The target is a toxin-antitoxin system antitoxin subunit from Ignavibacteria.

Target sequence: MKKSSAILESVINECNKHVQRMNSAYKKIEPSLPITSEKVFKLDEWEVEHIDQYIFRFAKLQDAIGNKLFKSVLAELGEEVTNKSAIDIFNRMEQLGIISDYDLWKEFRDIRNELAHDYEEDEHEAAEKINLIISKKPELEKYLTNIVNYLNTKKLT

Starting minibinder: LEELRKILEELEAAADDDDDDGYNEERQRLLEEAHRYYIRFVRENRGSGNKEEIRAARKIFFEALRLAFSPFSNF

A model of the two together, with the target as the first chain:
């Protein structure tokens, strides 16, 4: 196996692990959704545990895709990824038709950062951000599935 | 709780390198450690009624999250 193929397989395995743990947390919080302003400061320890597990895994998945997976795909295709910015890597992946919608990608980054920076005392705002990051689950997962599907069609059969 | 604060201090020290090349595996390792400790702390305090300590631990965890991902705010 080429070195680039081993790296790519390792990154995909990491992403799949984050998806598994994100989905496990999601299933545990699903009966509590949507999180209301009244509920956000009354979450029990079970809900807090799994909401925060979800947030962490969403952040880790988004990070692994954006900072490792995109680059490892291009390297597997034989492209030079050294000295390329993250935005240059994204644009090349988009040009190849593998991913799309940079505005949506920015939304993932923005909600991740808002939860990390501005986890505020305002019940309405906190509840809204939790519900928003949960609502982005299928869209984030689709980036991973689109890449895996692309790789499957490009592998030598 | 004190263990989580120590992890945050290590993460702050790892994050203060101005010429760090963006993605820092040490910061990611420390974040994962902080997450494991934070989740264990929440579990161990389940049913204790001590909401203030859980809130304090949670703030420390989210501060660790912020520090670990701050260099990637553009992406």
């Amino acid at each position: 196996m080429k070195k680039s193929s081993a790296i790519l397989e390792s990154v995909i395995n990491e992403c799949n692990k984050h998806v598994q743990r994100m989905n496990s947390a999601y299933k545990k919080i699903e009966p509590s959704l949507p999180i209301t302003s009244e509920k956000v400061f009354k979450l029990d320890e079970w809900e807090v545990e799994h909401i925060d597990q979800y947030i962490f895994r969403f952040a880790k998945l988004q990070d692994a895709i954006g900072n490792k997976l995109f680059k490892s795909v291009l390297a597997e295709l034989g492209e030079e990824v050294t000295n390329k910015s993250a935005i240059d890597i994204f644009n090349r992946m988009e040009q190849l038709g593998i991913i799309s919608d940079y505005d949506l990608w920015k939304e993932f980054r923005d909600i991740r950062n808002e939860l990390a920076h501005d986890y505020e005392e305002d019940e309405h705002e906190a509840a809204e951000k939790i519900n928003l990051i949960i609502s982005k689950k299928p869209e984030l997962e689709k980036y991973l599935t689109n890449i895996v599907n692309y790789l499957n069609t490009k592998k030598l059969t | 709780l004190e263990e989580l604060r120590k992890i945050l201090e290590e993460l702050e020290a790892a994050a203060d390198d101005d010429d760090d090349d963006g993605y820092n595996e040490e910061r990611q390792r420390l974040l994962e450690e902080a997450h494991r400790y934070y989740i264990r702390f929440v579990r161990e305090n389940r049913g204790s009624g001590n909401k203030e300590e859980i809130r304090a631990a949670r703030k420390i965890f989210f501060e660790a999250l912020r520090l670990a991902f701050s260099p990637f705010s553009n992406f």

Every structure and binding effect described here was predicted by computation, and none was measured in a laboratory.

We begin with K59R, in the binder's third helix, where Lys59 had no steady contact with the target. Predicted affinity showed no real departure from the baseline, which at this point was the starting design. The arginine formed a salt bridge with the target's Glu120, but an exposed charge pair competes with water and may be worth little. The swap was not kept.

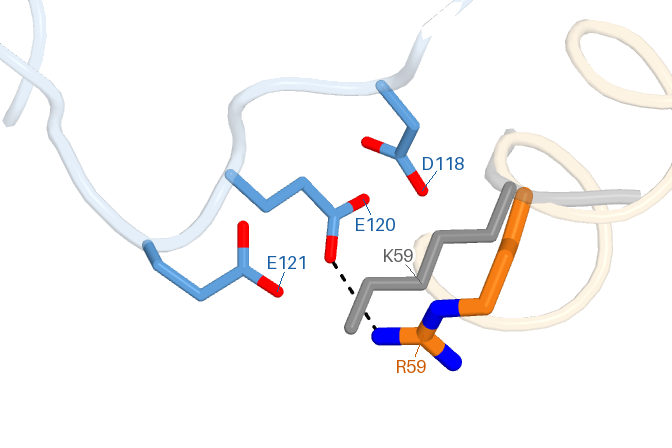
K59R near the target's Asp118, Glu120 and Glu121, with the old side chain gray, the new one orange and target residues blue. These views use one predicted model apiece and draw its polar contacts as dashes; the text follows the consensus of the predictions, so the two can differ.

Round two paired E32Q with I39V in the second helix. Glu32 had a salt bridge with the target's Lys60, and Ile39 rested against the target's Glu49. In the model, the pair made for an essentially unchanged binder. Gln32 gave up the bridge and lay against the target's Phe56, perhaps an even trade, while the smaller valine still reached Glu49. The baseline stood.

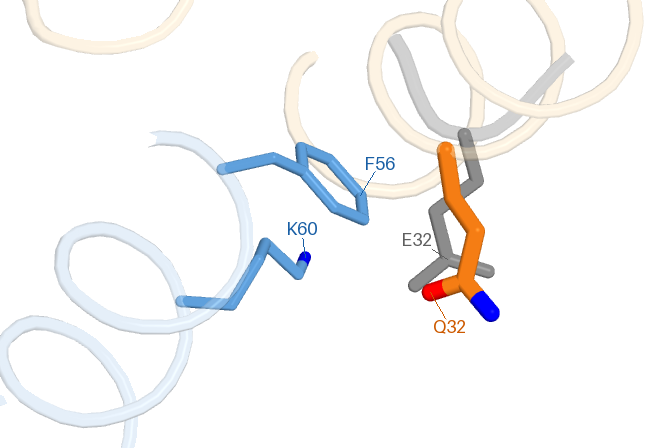
E32Q with the target's Phe56 and Lys60.

Next came F69M. Phe69, in the third helix, lay against the target's Ala59, Lys60, Asp63 and Arg112. With methionine there, predicted binding went down, and the swap was dropped. It touched the same residues, so contacts at that position don't explain the loss, though a flexible chain may fill the space less well than a flat, rigid ring.

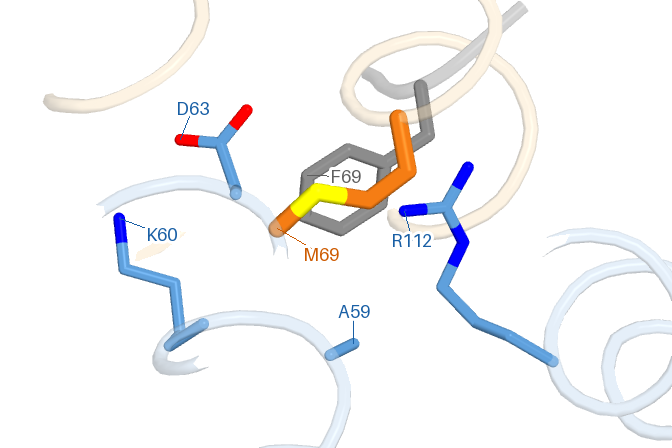
F69M among the target's Ala59, Lys60, Asp63 and Arg112.

Round four was F72S, in the binder's tail, where Phe72 leaned on the target's Asn67. What this did to modelled binding was leave it about as it was. Serine made no steady contact, which suggests the ring had contributed little. The baseline stayed.

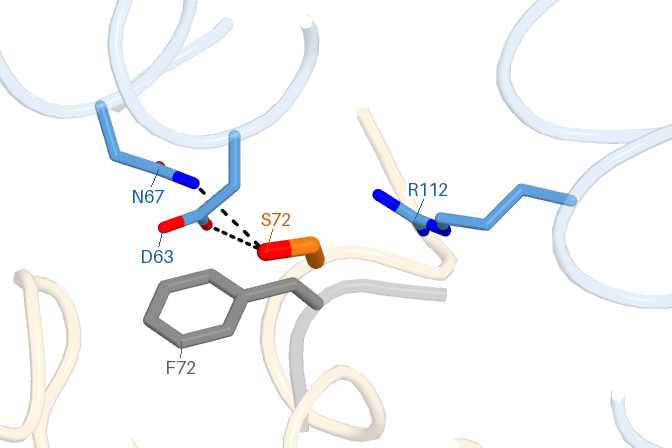
F72S near the target's Asp63, Asn67 and Arg112.

Round five combined R43P and N74R. Arg43, in the second helix, formed a salt bridge with the target's Glu49, and the backbone of Asn74, in the tail, hydrogen-bonded to the target's Arg109. This variant was predicted to bind far less strongly and was discarded. Both interactions vanished, and the binder's Ile39, Val42 and Ile54 lost packing around the target's Glu45 and Glu49. Proline may have distorted the helix, and Arg74 brought positive charge near Arg109, but the blame cannot be divided.

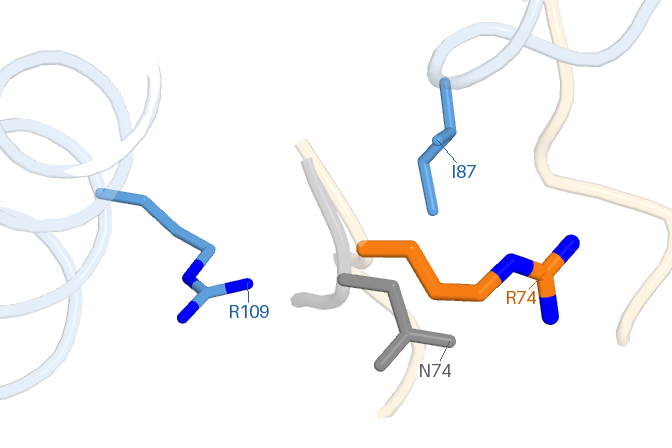
N74R with the target's Ile87 and Arg109.

Round six tried F69T, again replacing the ring that spanned the target's Ala59, Lys60, Asp63 and Arg112. Binding dropped, according to the model. Threonine touched Asp63 and hydrogen-bonded to Arg112, but no longer reached Ala59 or Lys60. The polar bond apparently could not replace the ring's broad surface, so Phe69 remained.

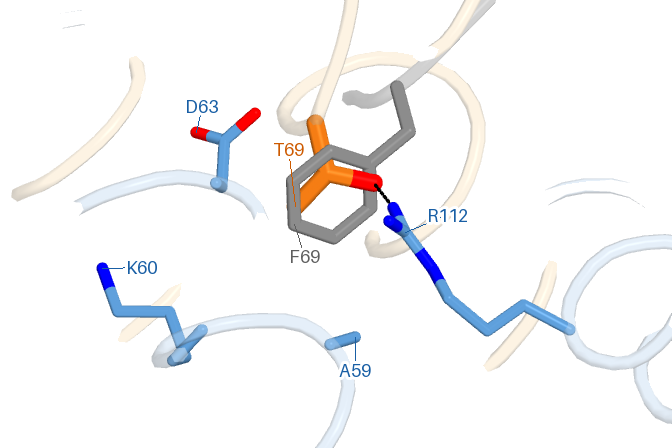
F69T among the target's Ala59, Lys60, Asp63 and Arg112.

Round seven joined E32D with K59R, shortening the acid paired with the target's Lys60 and replacing the lysine that had no steady partner. Predicted affinity improved over the baseline, and both swaps were carried forward. Asp32 kept the salt bridge, Arg59 packed and paired with the target's Glu120, and the backbone of the binder's Gly47 gained a hydrogen bond to the target's Glu45. Since K59R alone had changed little, either the shorter, less mobile acid or the combination may have mattered; E32D was never tested alone.

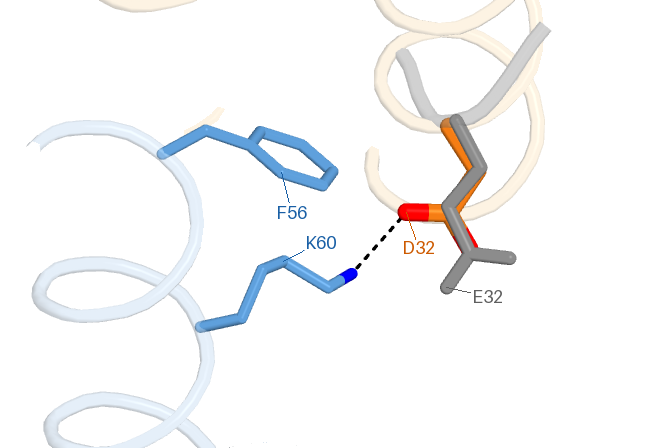
E32D with the target's Phe56 and Lys60.

On this new baseline came D32I and F69L. Asp32 held the bridge to the target's Lys60, and Phe69 covered the target's Ala59, Asp63 and Arg112. Together the swaps made for a much worse binder in the prediction and were dropped. Ile32 lost the bridge and only grazed the target's Phe56, while Leu69 kept the ring's neighbors. A lost charge pair and a poorer fit at 69 could both have contributed.

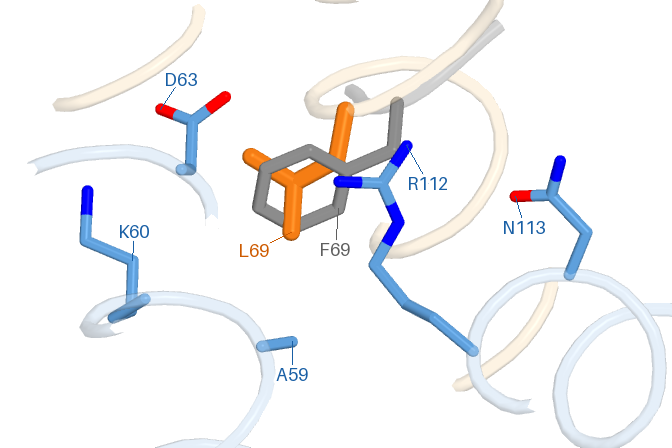
F69L among the target's Ala59, Lys60, Asp63, Arg112 and Asn113.

Round nine was G47N, in the loop between the second and third helices, where glycine's backbone bonded to the target's Glu45. With this swap, computed binding stayed roughly put. Asparagine made no steady contact, so that bond was probably dispensable. The baseline was unchanged.

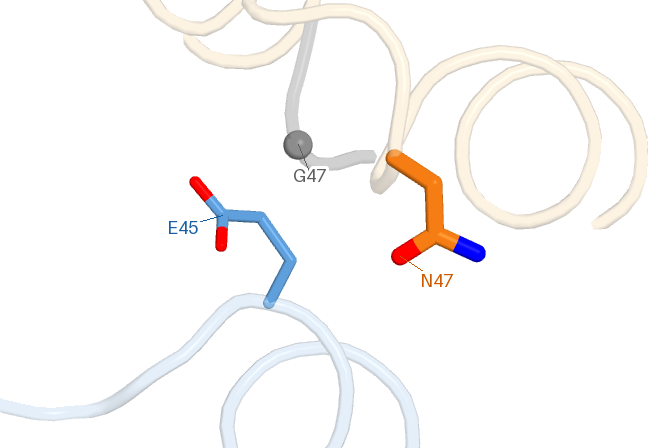
G47N near the target's Glu45.

Round ten brought Q28M and F69Y. Gln28, in the second helix, hydrogen-bonded to the target's Lys60, while Phe69 sat against the target's Ala59, Asp63 and Arg112. Their predicted effect was to weaken binding, and neither was kept. Met28 lost the hydrogen bond, and Tyr69 touched the same residues as before. The missing bond or the cost of accommodating a hydroxyl could have been responsible.

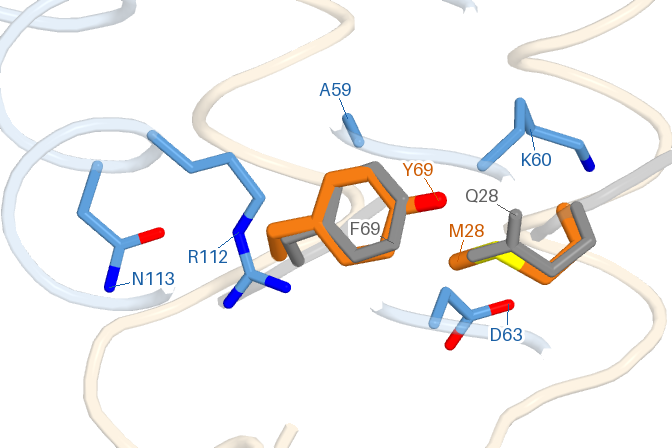
F69Y and Q28M with the target's Ala59, Lys60, Asp63, Arg112 and Asn113.

Then came Y38F, in the second helix, where Tyr38 both packed against and hydrogen-bonded to the target's Asp52. The variant was expected to bind less strongly and was set aside. Phenylalanine only brushed Asp52. Because the two side chains differ by just a hydroxyl, the likely lesson is that this acid wants a hydrogen-bond donor beside it.

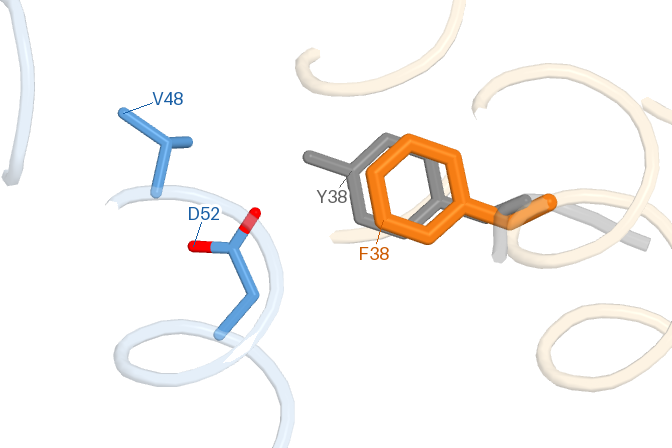
Y38F with the target's Val48 and Asp52.

Round twelve tried F62P, in the third helix, where Phe62 nestled against the target's Asp52, Ile55 and Leu115. Binding fell sharply in the model, so the baseline stood. Proline touched only the target's Ala116, and the binder's Arg58 lost its hydrogen bond to the target's Tyr119. The swap probably both emptied a largely hydrophobic patch and strained the helix.

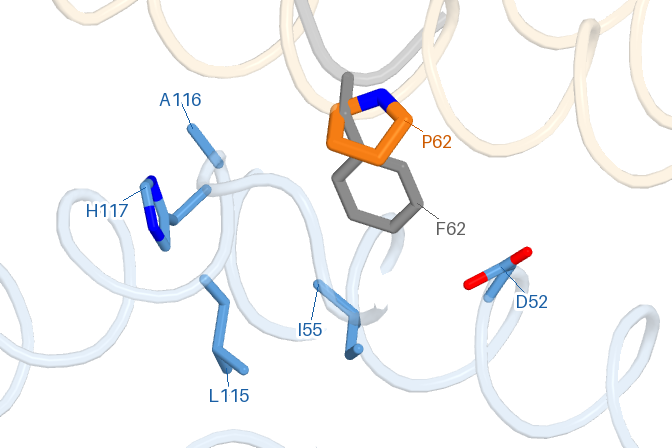
F62P with the target's Asp52, Ile55, Leu115, Ala116 and His117.

Round thirteen was H35F, in the second helix, where His35 lay against the target's Phe56. Predicted affinity rose above the baseline, and Phe35 joined Asp32 and Arg59 in the design. The new ring kept the Phe56 contact and also reached the target's Gln53. A larger, less polar ring plausibly covers that aromatic surface better and sheds water more easily.

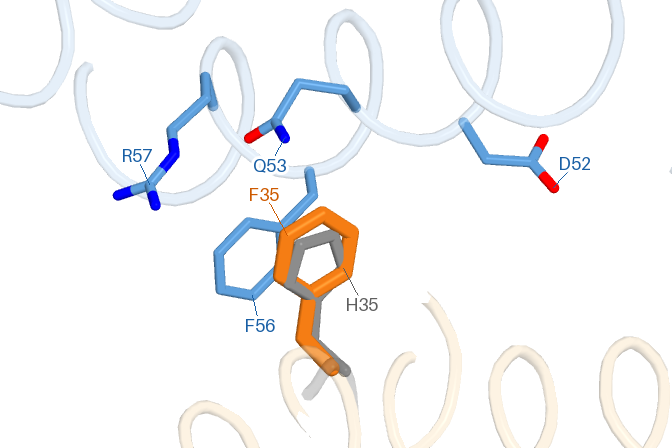
H35F with the target's Asp52, Gln53, Phe56 and Arg57.

Next were N24Q, in the loop before the second helix, and S70R, in the third helix. Neither original residue had a steady target contact. The pair made for much the same binder by computation and was not adopted. Gln24 just grazed the target's Asp63 and Arg70 found no partner. The binder's Tyr23 lost its packing, evidently at little net cost.

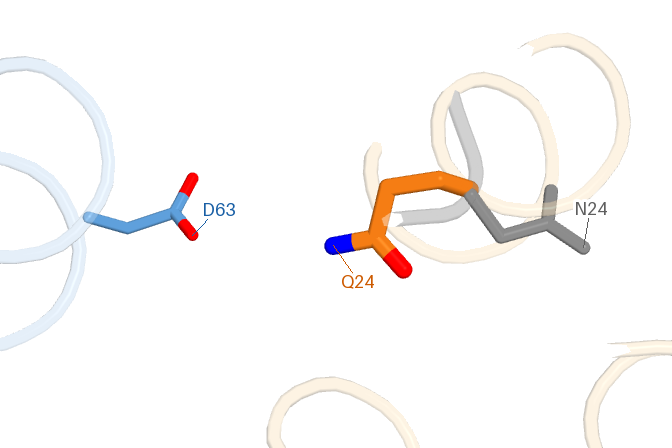
N24Q near the target's Asp63.

Round fifteen was L31Q, in the second helix, where Leu31 pressed against the target's Phe56. With glutamine there, predicted binding went down, and leucine stayed. Gln31 still touched Phe56 and even added a hydrogen bond to the target's Lys60. That bond probably did not repay the cost of placing a polar amide against a hydrophobic ring.

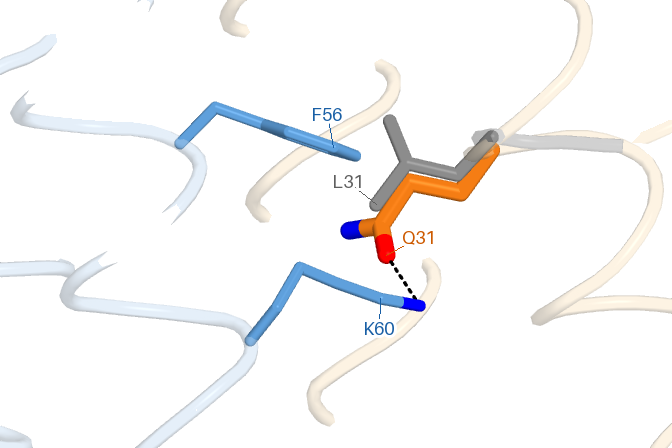
L31Q with the target's Phe56 and Lys60.

Round sixteen made S73D in the tail, where Ser73 only skimmed the target's Arg109 and Arg112. The modelled effect was to leave binding about level, and the baseline with it. Aspartate formed a salt bridge with Arg112 but sat near the target's like-charged Asp63, and the binder's Phe75 lost some hydrophobic packing. Gains and losses may have cancelled.

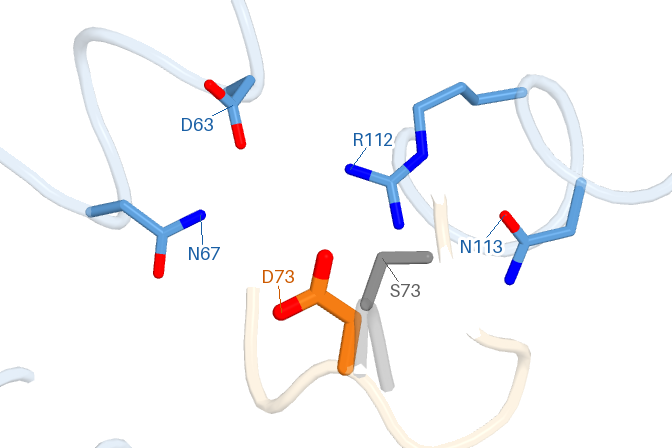
S73D with the target's Asp63, Asn67, Arg112 and Asn113.

F72S then returned, on a baseline where Phe72 had no steady target contact. The variant was predicted to bind about as strongly and was not kept. Serine made no contact either, again suggesting that this side chain mattered little.

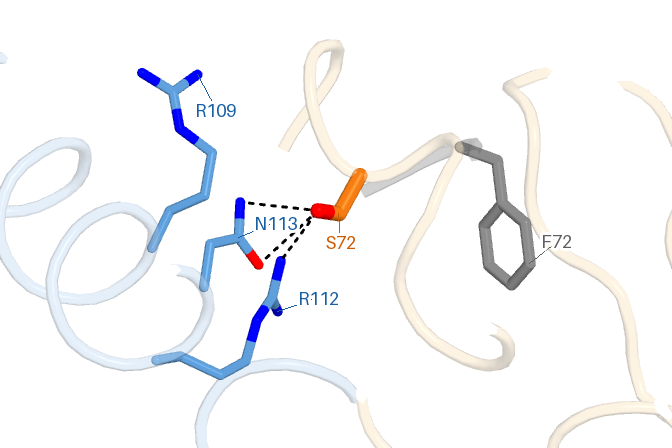
F72S near the target's Arg109, Arg112 and Asn113.

Round eighteen tried A13E in the first helix and E53Q in the third, both at positions without steady target contacts. Binding held about steady in the model. The new residues also stayed clear of the target, which likely explains why. The baseline remained.

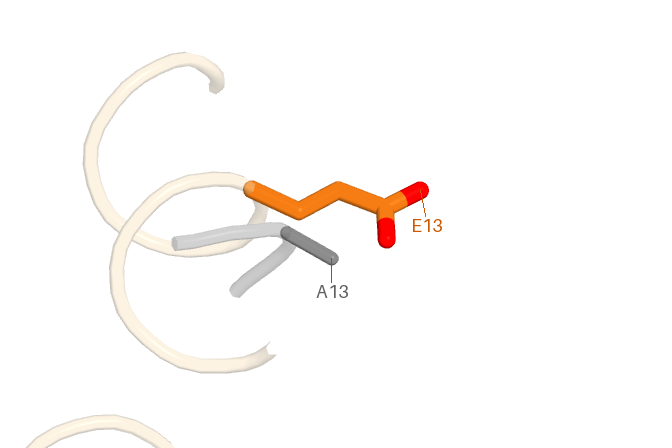
A13E, with no target residue close enough to be drawn.

Round nineteen paired D32E with F35Y. Asp32 was bridged to the target's Lys60, and Phe35 covered the target's Gln53 and Phe56. Predicted affinity hardly departed from the baseline, and neither swap was adopted. Glu32 traded the bridge for packing on Phe56, while Tyr35 kept the ring's contacts. So the bridge did not seem essential, although the swaps could have offset each other.

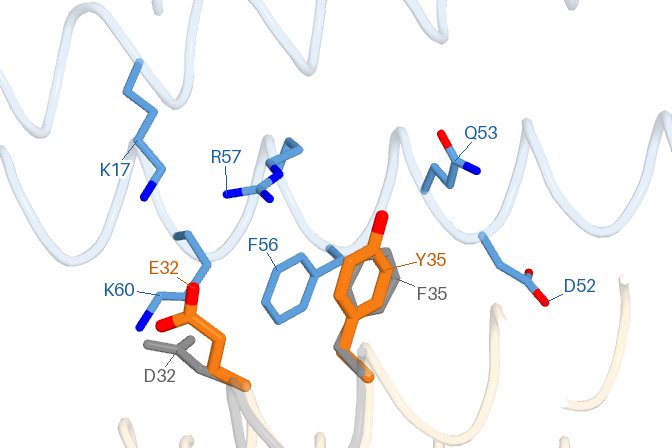
F35Y and D32E with the target's Lys17, Asp52, Gln53, Phe56, Arg57 and Lys60.

The best design was therefore the one from round thirteen, carrying E32D, H35F and K59R. It had a confidently modelled interface and was predicted to bind better than the start.

Final sequence: LEELRKILEELEAAADDDDDDGYNEERQRLLDEAFRYYIRFVRENRGSGNKEEIRAARRIFFEALRLAFSPFSNF

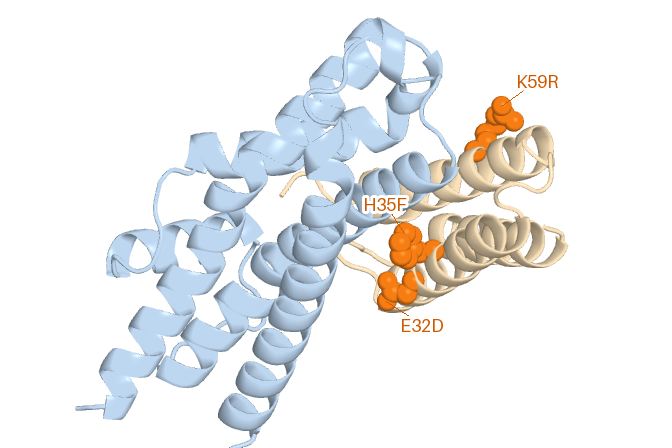
The final complex, with the target pale blue, the binder pale orange and side chains that differ from the start as orange spheres.

So what does this target want? The predictions favor hydrophobic cover for its Phe56, from leucine at binder position 31 and an aromatic ring at 35, where phenylalanine beat histidine. They favor Phe62 against the target's Ile55, and Phe69 across the target's Ala59, Asp63 and Arg112; every variant that replaced Phe69 fared worse. The binder's Phe75 also sat among hydrophobic target residues, but was never swapped.

Around that core, the predictions favor the hydroxyl of Tyr38 at the target's Asp52. The best design also kept Arg43, Arg46 and Arg58 facing the target's Glu49 and Asp52, and Gln28 and Asp32 facing its Lys60, with Arg59 at its Glu120, though none of these was shown to help on its own. Binder positions 47, 72 and 73 looked tolerant. What the predictions discourage is proline in the contacting helices, and giving up well-fitted hydrophobic packing to gain a hydrogen bond.